Mutational analysis of a minibinder designed against bacterial flavodoxin

Target sequence: MKGKLFFGTQTGTTEAVAEQIQKELADLVGECRNIYGVKKEELEDADFLVLGGSTWGDGELTDDFQDSLHILEAANLSGKTVALFALGDQYGYGYNFVSAMKIVYDTVKKCGARVIGSGVSRAGFDFEHSESLQDDAFLGLVLDEVNQPEMTEKRIKEWVSTVRQELAQADLTSVG

Starting minibinder sequence: MRRRRRRLFKKILDFIKKNGYIDPDFRKMSVKERKKFVKKAVKKYKKENPDSTSDEELERIFLHTLAQ

Predicted complex (target, then binder):
């Protein structure tokens, strides 16, 4: 399985988080890069993609991710698995807490990907609204480096455990 | 309103980058250390932008942006 992680960051905090995620998935994710400058072929070459960034301001992607969105939109991700992560600011910008993750989710679903690592509990967060909820759970890993940086390591480890389980279950989906 | 707010966010991001406020150790700072760091940056920003919004809102935007 060839795994790659692509991230967007405004000031480097998301990059540092992405490297922590890669470290916890080091056997699966051999590449961790800013999404800016990615080629469609690099996305399509992966079997497993981890994609993530922060929500900036009023529910927007970071500049680098926004500038690269058209490349992601053009990729064929049929037969590929994607897991998502997001950084948000629940107290300062709780009306759009991690809402940019929904943009990425919708994009990769249109590209034909299977999304794993969803169903992440909203427990422990205090926010008003997020576009990134489905059935009252987040579409991916949610982190808050502004208000709860001490929770990041635990949240990553728990989420990675879930992602690994879902990857293993995909190998067992055939009857027999 | 959304356009005006995005312009302020972008202006603050550009200021942070131009004046060297991106610190690789920012994540390791305590809440108290971050608050001091941000207050210093906002003080400089207001000297250059005296008609900007309140200190409290600037501090929120700076802290938010630095955690991106």
């Amino acid at each position: 399985m060839k795994g790659k992680l692509f991230f967007g960051t405004q000031t480097g905090t998301t990059e540092a988080v992405a490297e922590q995620i890669q470290k916890e998935l080091a056997d699966l994710v051999g590449e961790c890069r800013n999404i800016y400058g990615v080629k469609k072929e690099e996305l399509e070459d992966a079997d497993f993609l981890v994609l993530g960034g922060s929500t900036w301001g009023d529910g927007e992607l970071t500049d680098d991710f926004q500038d690269s969105l058209h490349i992601l939109e053009a990729a064929n991700l049929s037969g590929k698995t994607v897991a998502l992560f997001a950084l948000g600011d629940q107290y300062g910008y709780g009306y759009n807490f991690v809402s940019a993750m929904k943009i990425v989710y919708d994009t990769v679903k249109k590209c034909g990907a299977r999304v794993i690592g969803s169903g992440v509990s909203r427990a422990g967060f205090d926010f008003e609204h997020s576009e990134s909820l489905q059935d009252d759970a987040f579409l991916g890993l949610v982190l808050d480096e502004v208000n709860q940086p001490e929770m990041t390591e635990k949240r990553i480890k728990e989420w990675v455990s879930t992602v690994r389980q879902e990857l293993a279950q995909a190998d067992l989906t055939s009857v027999g | 309103m959304r356009r005006r707010r995005r312009r302020l966010f972008k202006k603050i991001l550009d200021f942070i980058k131009k004046n060297g406020y991106i610190d690789p150790d920012f994540r390791k700072m305590s809440v108290k250390e971050r608050k001091k760091f941000v207050k210093k940056a906002v003080k400089k920003y207001k000297k250059e932008n005296p008609d900007s919004t309140s200190d409290e809102e600037l501090e929120r935007i700076f802290l938010h942006t630095l955690a991106q």

The site on flavodoxin was formed mainly by loops, comprising Thr9 to Gly12, Thr55 to Asp58, Asp89 with Tyr93, and Glu145 with Val146, and was bordered by helical residues including Thr13 and Ala16. The 68-residue binder laid its first helix against target Trp56 and nearby acidic residues, while the end of its third helix and its terminal Gln68 hydrogen-bonded to the threonine-rich loop. All structures and binding outcomes were computational predictions, and none was measured. Every mutation was made in the binder, and each mutant was built on and compared with the incumbent, the best design up to that point.

With p.Ile61Leu + p.Leu66Gln, the modelled interface deteriorated sharply. Position 61 in the third helix still only grazed target Tyr93, and position 66 kept its backbone hydrogen bonds to target Thr11 and Thr13. Binder Arg6 and Leu63 lost packing against target Glu60 and Val146, respectively. The mutated residues' own contacts did not explain the decline, and the starting design was retained.

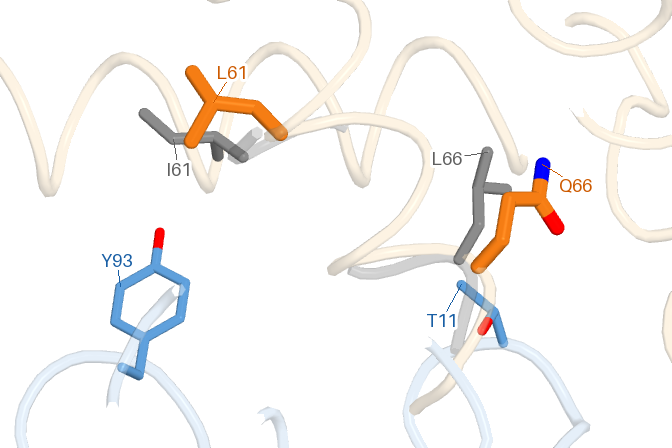
Close-up of p.Ile61Leu + p.Leu66Gln with target Thr11 and Tyr93, showing old side chains in gray, new ones in orange and target residues in blue. These views use one predicted model apiece and draw its polar contacts as dashes; a bond that most other predictions lack is treated as absent in the text.

The mutant p.His64Phe + p.Thr65Val ranked higher and became the incumbent. In the third helix, His64 had hydrogen-bonded to target Asp89 and the Gly57 backbone. Phe64 gave up those bonds but added target Trp56 to its packing against Asp89 and Tyr93. Val65 preserved the backbone bond to target Thr11 and also packed against Trp56. Nonpolar cover for the tryptophan ring may have helped, although the two contributions could not be separated.

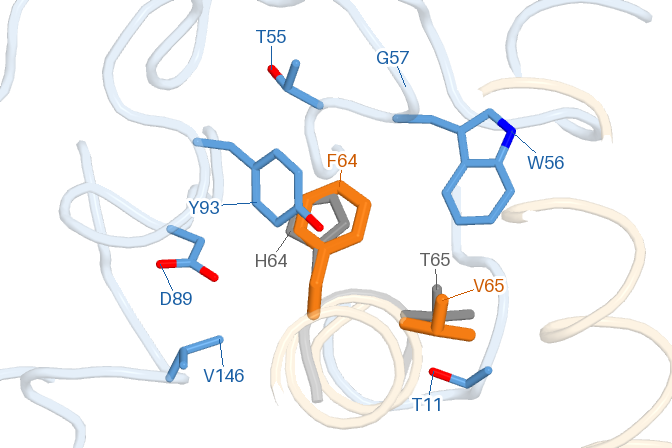
Close-up of p.His64Phe + p.Thr65Val with target Thr11, Trp56, Gly57, Asp89 and Tyr93.

Predicted affinity decreased steeply with p.Ile22Tyr + p.Ala67Ser, which was discarded. Loop residue 22 rested on target Thr11 before and after. Near the binder's end, Ser67 packed against target Glu145 and Val146, which alanine had only brushed, while binder Gln68 lost a backbone bond to Thr11. A bulky ring or a hydroxyl in close quarters may have disturbed the fit, but neither was tested alone.

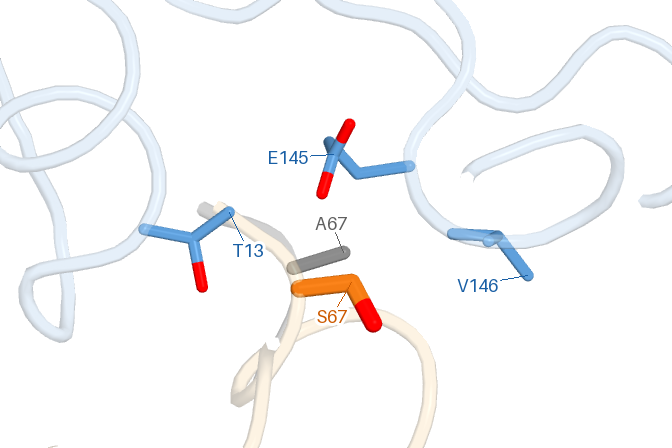
Close-up of p.Ala67Ser with target Thr13, Glu145 and Val146.

For p.Ile22Val + p.Phe64Tyr, the ranking was essentially unchanged and the incumbent stayed. The shorter Val22 largely withdrew from target Thr11. Tyr64 formed hydrogen bonds to the backbone of target Thr55 and Gly57 and kept packing against Trp56 and Tyr93, though not Asp89. The effects may have cancelled, or both may have been small.

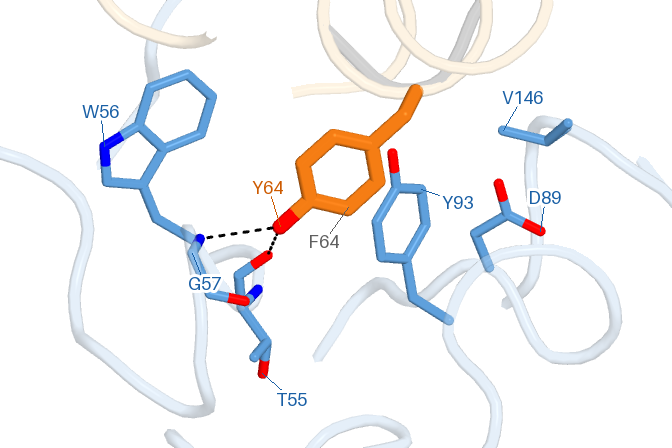
Close-up of p.Phe64Tyr with target Thr55, Trp56, Gly57, Asp89 and Tyr93.

The single mutation p.Phe9Leu improved the modelled interface and was carried forward. From the first helix, Phe9 had packed against target Trp56, Gly57 and Tyr93, whereas Leu9 engaged only Trp56. Binder Ala67 gained packing against target Glu145. Since the mutated residue touched less of the target, the gain may have reflected an easier fit of leucine than of a rigid ring beside the tryptophan.

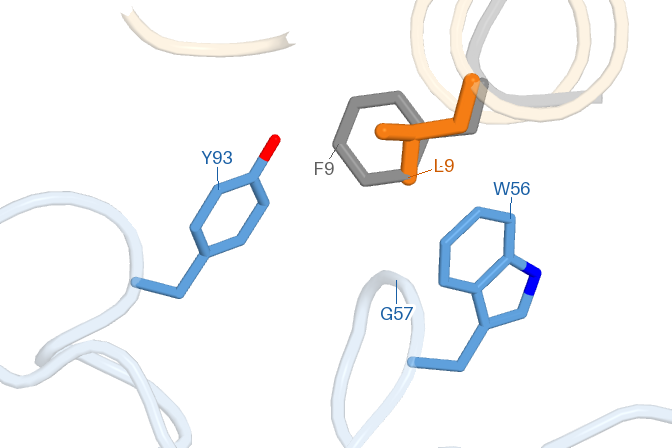
Close-up of p.Phe9Leu with target Trp56, Gly57 and Tyr93.

Introducing p.Arg6Tyr + p.Leu9Tyr gave a design that ranked far lower and was dropped. In the first helix, Arg6 had formed a salt bridge with target Glu60, and Tyr6 made only glancing contact with Trp56 and Asp63. Tyr9 kept the packing against target Trp56 and added packing and a hydrogen bond with Tyr93. Removing a positive charge from an acidic patch and returning a ring to position 9 were both plausible costs.

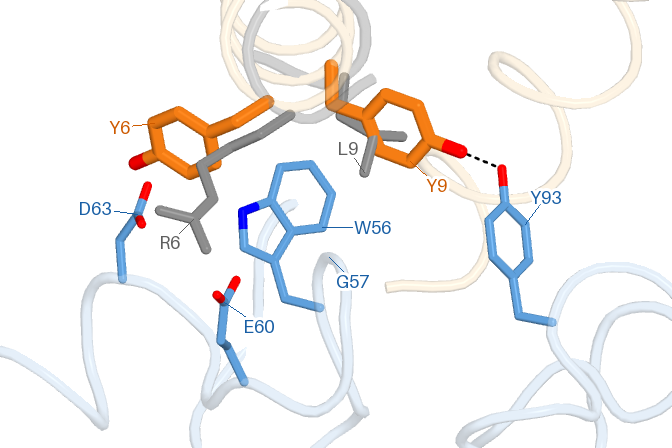
Close-up of p.Arg6Tyr + p.Leu9Tyr with target Trp56, Glu60, Asp63 and Tyr93.

Predicted affinity increased with p.Arg27Ile + p.Phe64Tyr, and both mutations entered the incumbent. Loop residue Arg27 had touched target Thr13 and Ala16, hydrogen-bonded to Gln20 and formed a salt bridge with Glu145. Ile27 simply packed against Ala16 and Glu145, and the salt bridge passed to binder Arg34. Binder Val31 and Leu63 gained packing against target Pro149 and Val146, respectively. Tyr64 again bonded to the backbone of target Thr55 and Gly57, this time keeping all of phenylalanine's packing. Its earlier neutral result came with a different partner mutation, so the credit could not be divided.

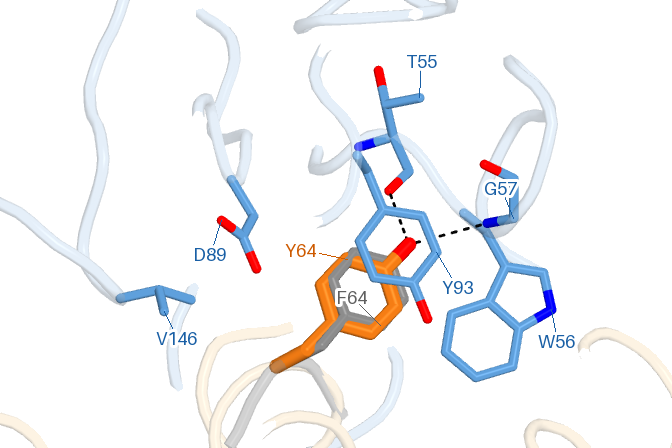
Close-up of p.Phe64Tyr with target Thr55, Trp56, Gly57, Asp89 and Tyr93.

The mutation p.Ser30Thr left the modelled interface about the same and was not kept. Neither side chain at this loop position contacted the target consistently, so the added methyl group apparently had nothing to engage.

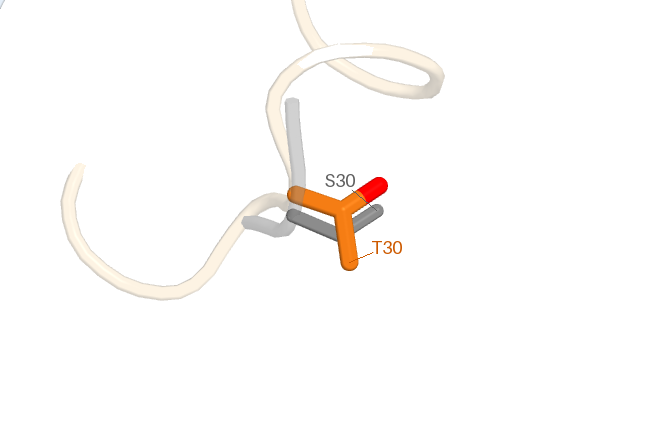
Close-up of p.Ser30Thr, with no target residue near enough to be drawn.

With p.Tyr21Leu, the design ranked level with the incumbent, which remained in place. This loop position had no stable target contact as either residue. Binder Val31 lost its packing against target Pro149 without evident penalty.

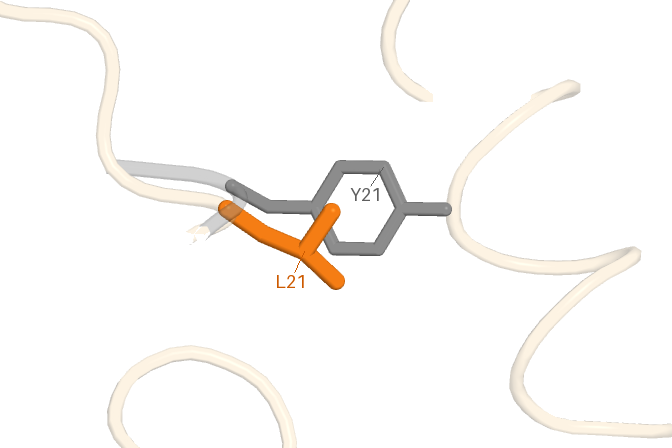
Close-up of p.Tyr21Leu, with no target residue near enough to be drawn.

The pair p.Ile22Ser + p.Arg60Trp ranked lower and was set aside. Ser22 still touched target Thr11, and position 60 in the third helix made no lasting target contact before or after. Binder Ile27 gained packing against target Val17, but Gln68 lost its hydrogen bond to the target Thr55 backbone. Serine may have offered too little nonpolar surface, although an indirect effect of the tryptophan was also possible.

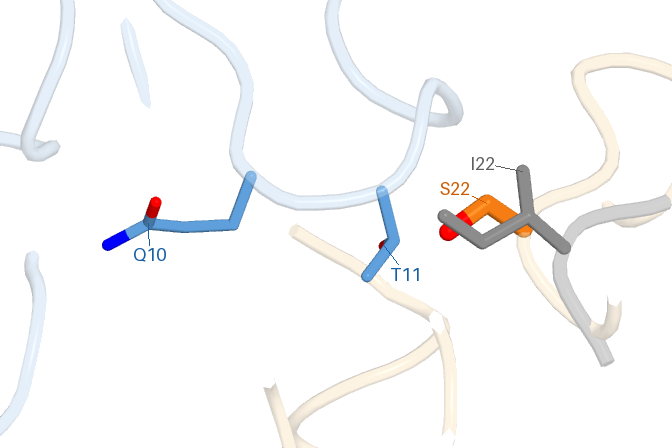
Close-up of p.Ile22Ser with target Gln10 and Thr11.

The modelled interface deteriorated markedly with p.Phe26Met + p.Val65Leu, and the incumbent was kept. Met26 lost the faint contact that this loop position had made with target Thr13. Leu65 reproduced valine's contacts with target Thr11 and Trp56, but binder Tyr64 and Gln68 both stopped packing against Trp56, and Leu63 left target Val146. The longer leucine may have displaced its neighbours, though it was not tested separately.

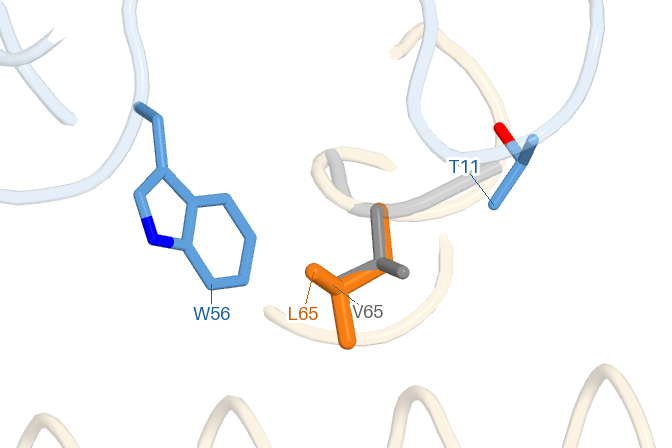
Close-up of p.Val65Leu with target Thr11 and Trp56.

Predicted affinity held steady with p.Leu9Arg + p.Lys40Glu, which was not adopted. Arg9 kept the packing against target Trp56, reached Gly57 and Tyr93, and hydrogen-bonded to Tyr93. Position 40 in the second helix remained outside the interface. Position 9 thus appeared to tolerate a long, flexible side chain, although the extra contacts brought no net benefit.

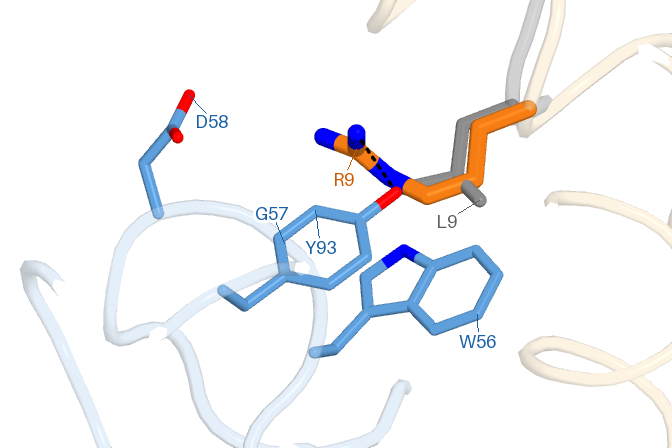
Close-up of p.Leu9Arg with target Trp56, Gly57, Asp58 and Tyr93.

The mutant p.Phe26Tyr + p.Thr53Ala ranked about equally and did not replace the incumbent. Tyr26 skimmed target Thr13 as phenylalanine had, and loop position 53 had no persistent target contact in either form. Binder Leu63 lost its packing against target Val146, suggesting that this contact was dispensable.

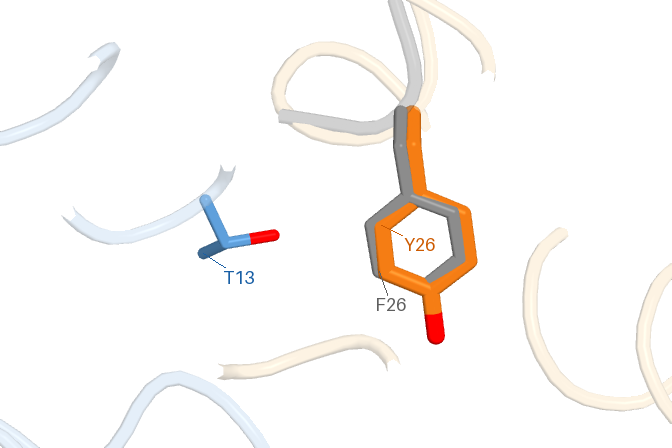
Close-up of p.Phe26Tyr with target Thr13.

For p.Arg5Glu + p.Phe26Trp, the modelled interface was comparable, and neither mutation was retained. In the first helix, Glu5 replaced arginine's packing against target Tyr93 with a hydrogen bond. Trp26 packed against and hydrogen-bonded to target Thr13, and binder Met1 engaged target Gly57 and Asp58. These gains may have been offset by a new negative charge near an acidic surface, or by the packing lost from binder Ile27 and Leu63.

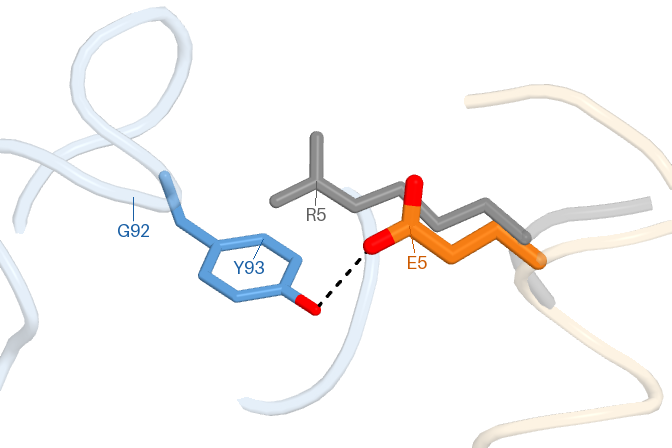
Close-up of p.Arg5Glu with target Gly92 and Tyr93.

Predicted affinity decreased with p.Tyr64Val alone, so tyrosine stayed. Val64 packed against target Tyr93 and Val146 but lost the packing against Trp56 and Asp89 and the hydrogen bonds to the Thr55 and Gly57 backbone. Binder Gln68 also lost its bond to Thr55. A short, branched side chain was probably unable to fill the space occupied by the ring.

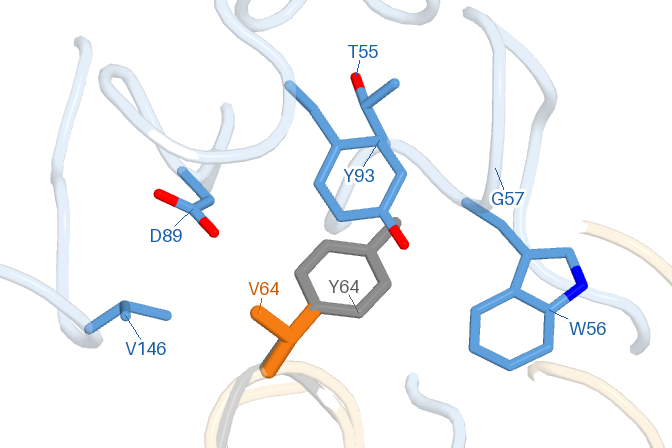
Close-up of p.Tyr64Val with target Thr55, Trp56, Gly57, Asp89, Tyr93 and Val146.

With p.Ile27Val + p.Tyr64His, the ranking hardly moved and the incumbent was unchanged. Val27 kept its contact with target Ala16 but not Glu145. His64 lacked tyrosine's backbone partners and its packing against target Trp56, yet it packed against Asp89 and Tyr93 and hydrogen-bonded to Asp89. Together with the valine result at position 64, this suggested that a ring mattered more there than any particular hydrogen bond.

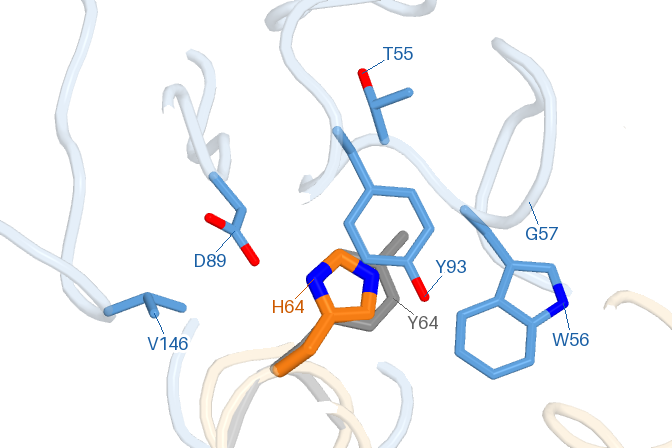
Close-up of p.Tyr64His with target Thr55, Trp56, Gly57, Asp89 and Tyr93.

The combination p.Leu9Phe + p.Val31Phe ranked lower and was not carried forward. Phe9 regained its contacts with target Gly57 and Tyr93 alongside Trp56. In the second helix, Phe31 lost valine's packing against target Pro149 and only grazed Val146. The result agreed with the earlier preference for leucine at position 9, although position 31 may have contributed.

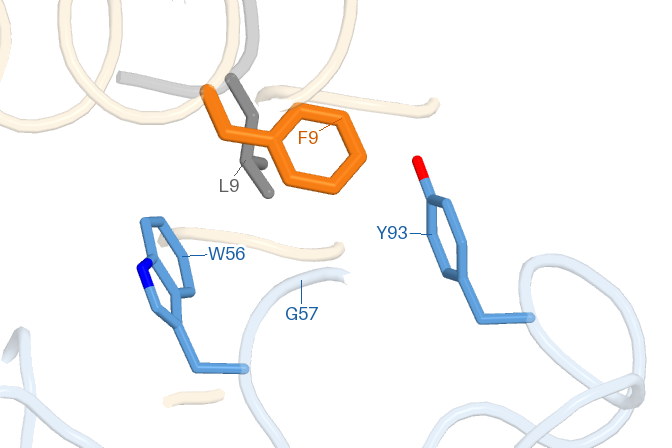
Close-up of p.Leu9Phe with target Trp56, Gly57 and Tyr93.

The best design overall was p.Phe9Leu + p.Arg27Ile + p.His64Tyr + p.Thr65Val. It ranked far higher than the starting design, and its interface was predicted with confidence.

Final minibinder sequence: MRRRRRRLLKKILDFIKKNGYIDPDFIKMSVKERKKFVKKAVKKYKKENPDSTSDEELERIFLYVLAQ

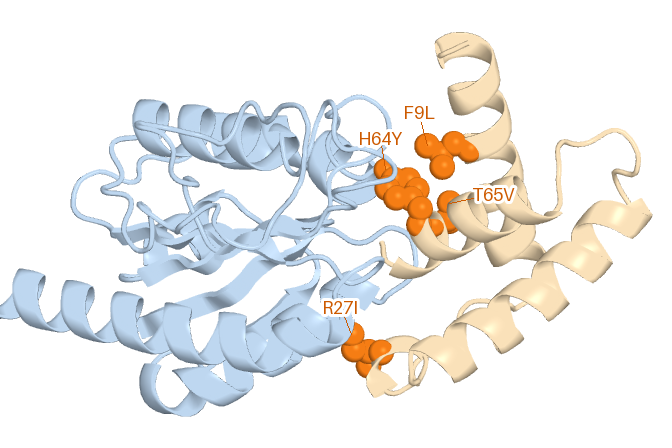
The final complex, with the target in pale blue, the binder in pale orange and side chains differing from the start as orange spheres.

Overall, the predictions favored a binder that surrounded target Trp56 with Leu9, Leu13, Tyr64 and Val65, while the backbone of binder residues 65, 66 and 68 hydrogen-bonded to the target's threonine-rich loop. Position 64 was best served by a ring lying against target Asp89 and Tyr93, and position 9 by leucine or a flexible arginine. The best design also placed compact nonpolar residues at 22 and 27, against target Thr11 and Ala16, and used Arg2, Arg6 and Arg34 to meet target Asp58, Glu60 and Glu145.

The clearest choices to avoid were phenylalanine at position 9 and valine at 64, each disfavored in a single-mutation comparison. Paired mutations gave less certain warnings, chiefly against losing Arg6, placing tyrosine or serine at 22, enlarging Val65, or making Leu66 or Ala67 polar. Additional contacts alone did not reliably increase predicted affinity.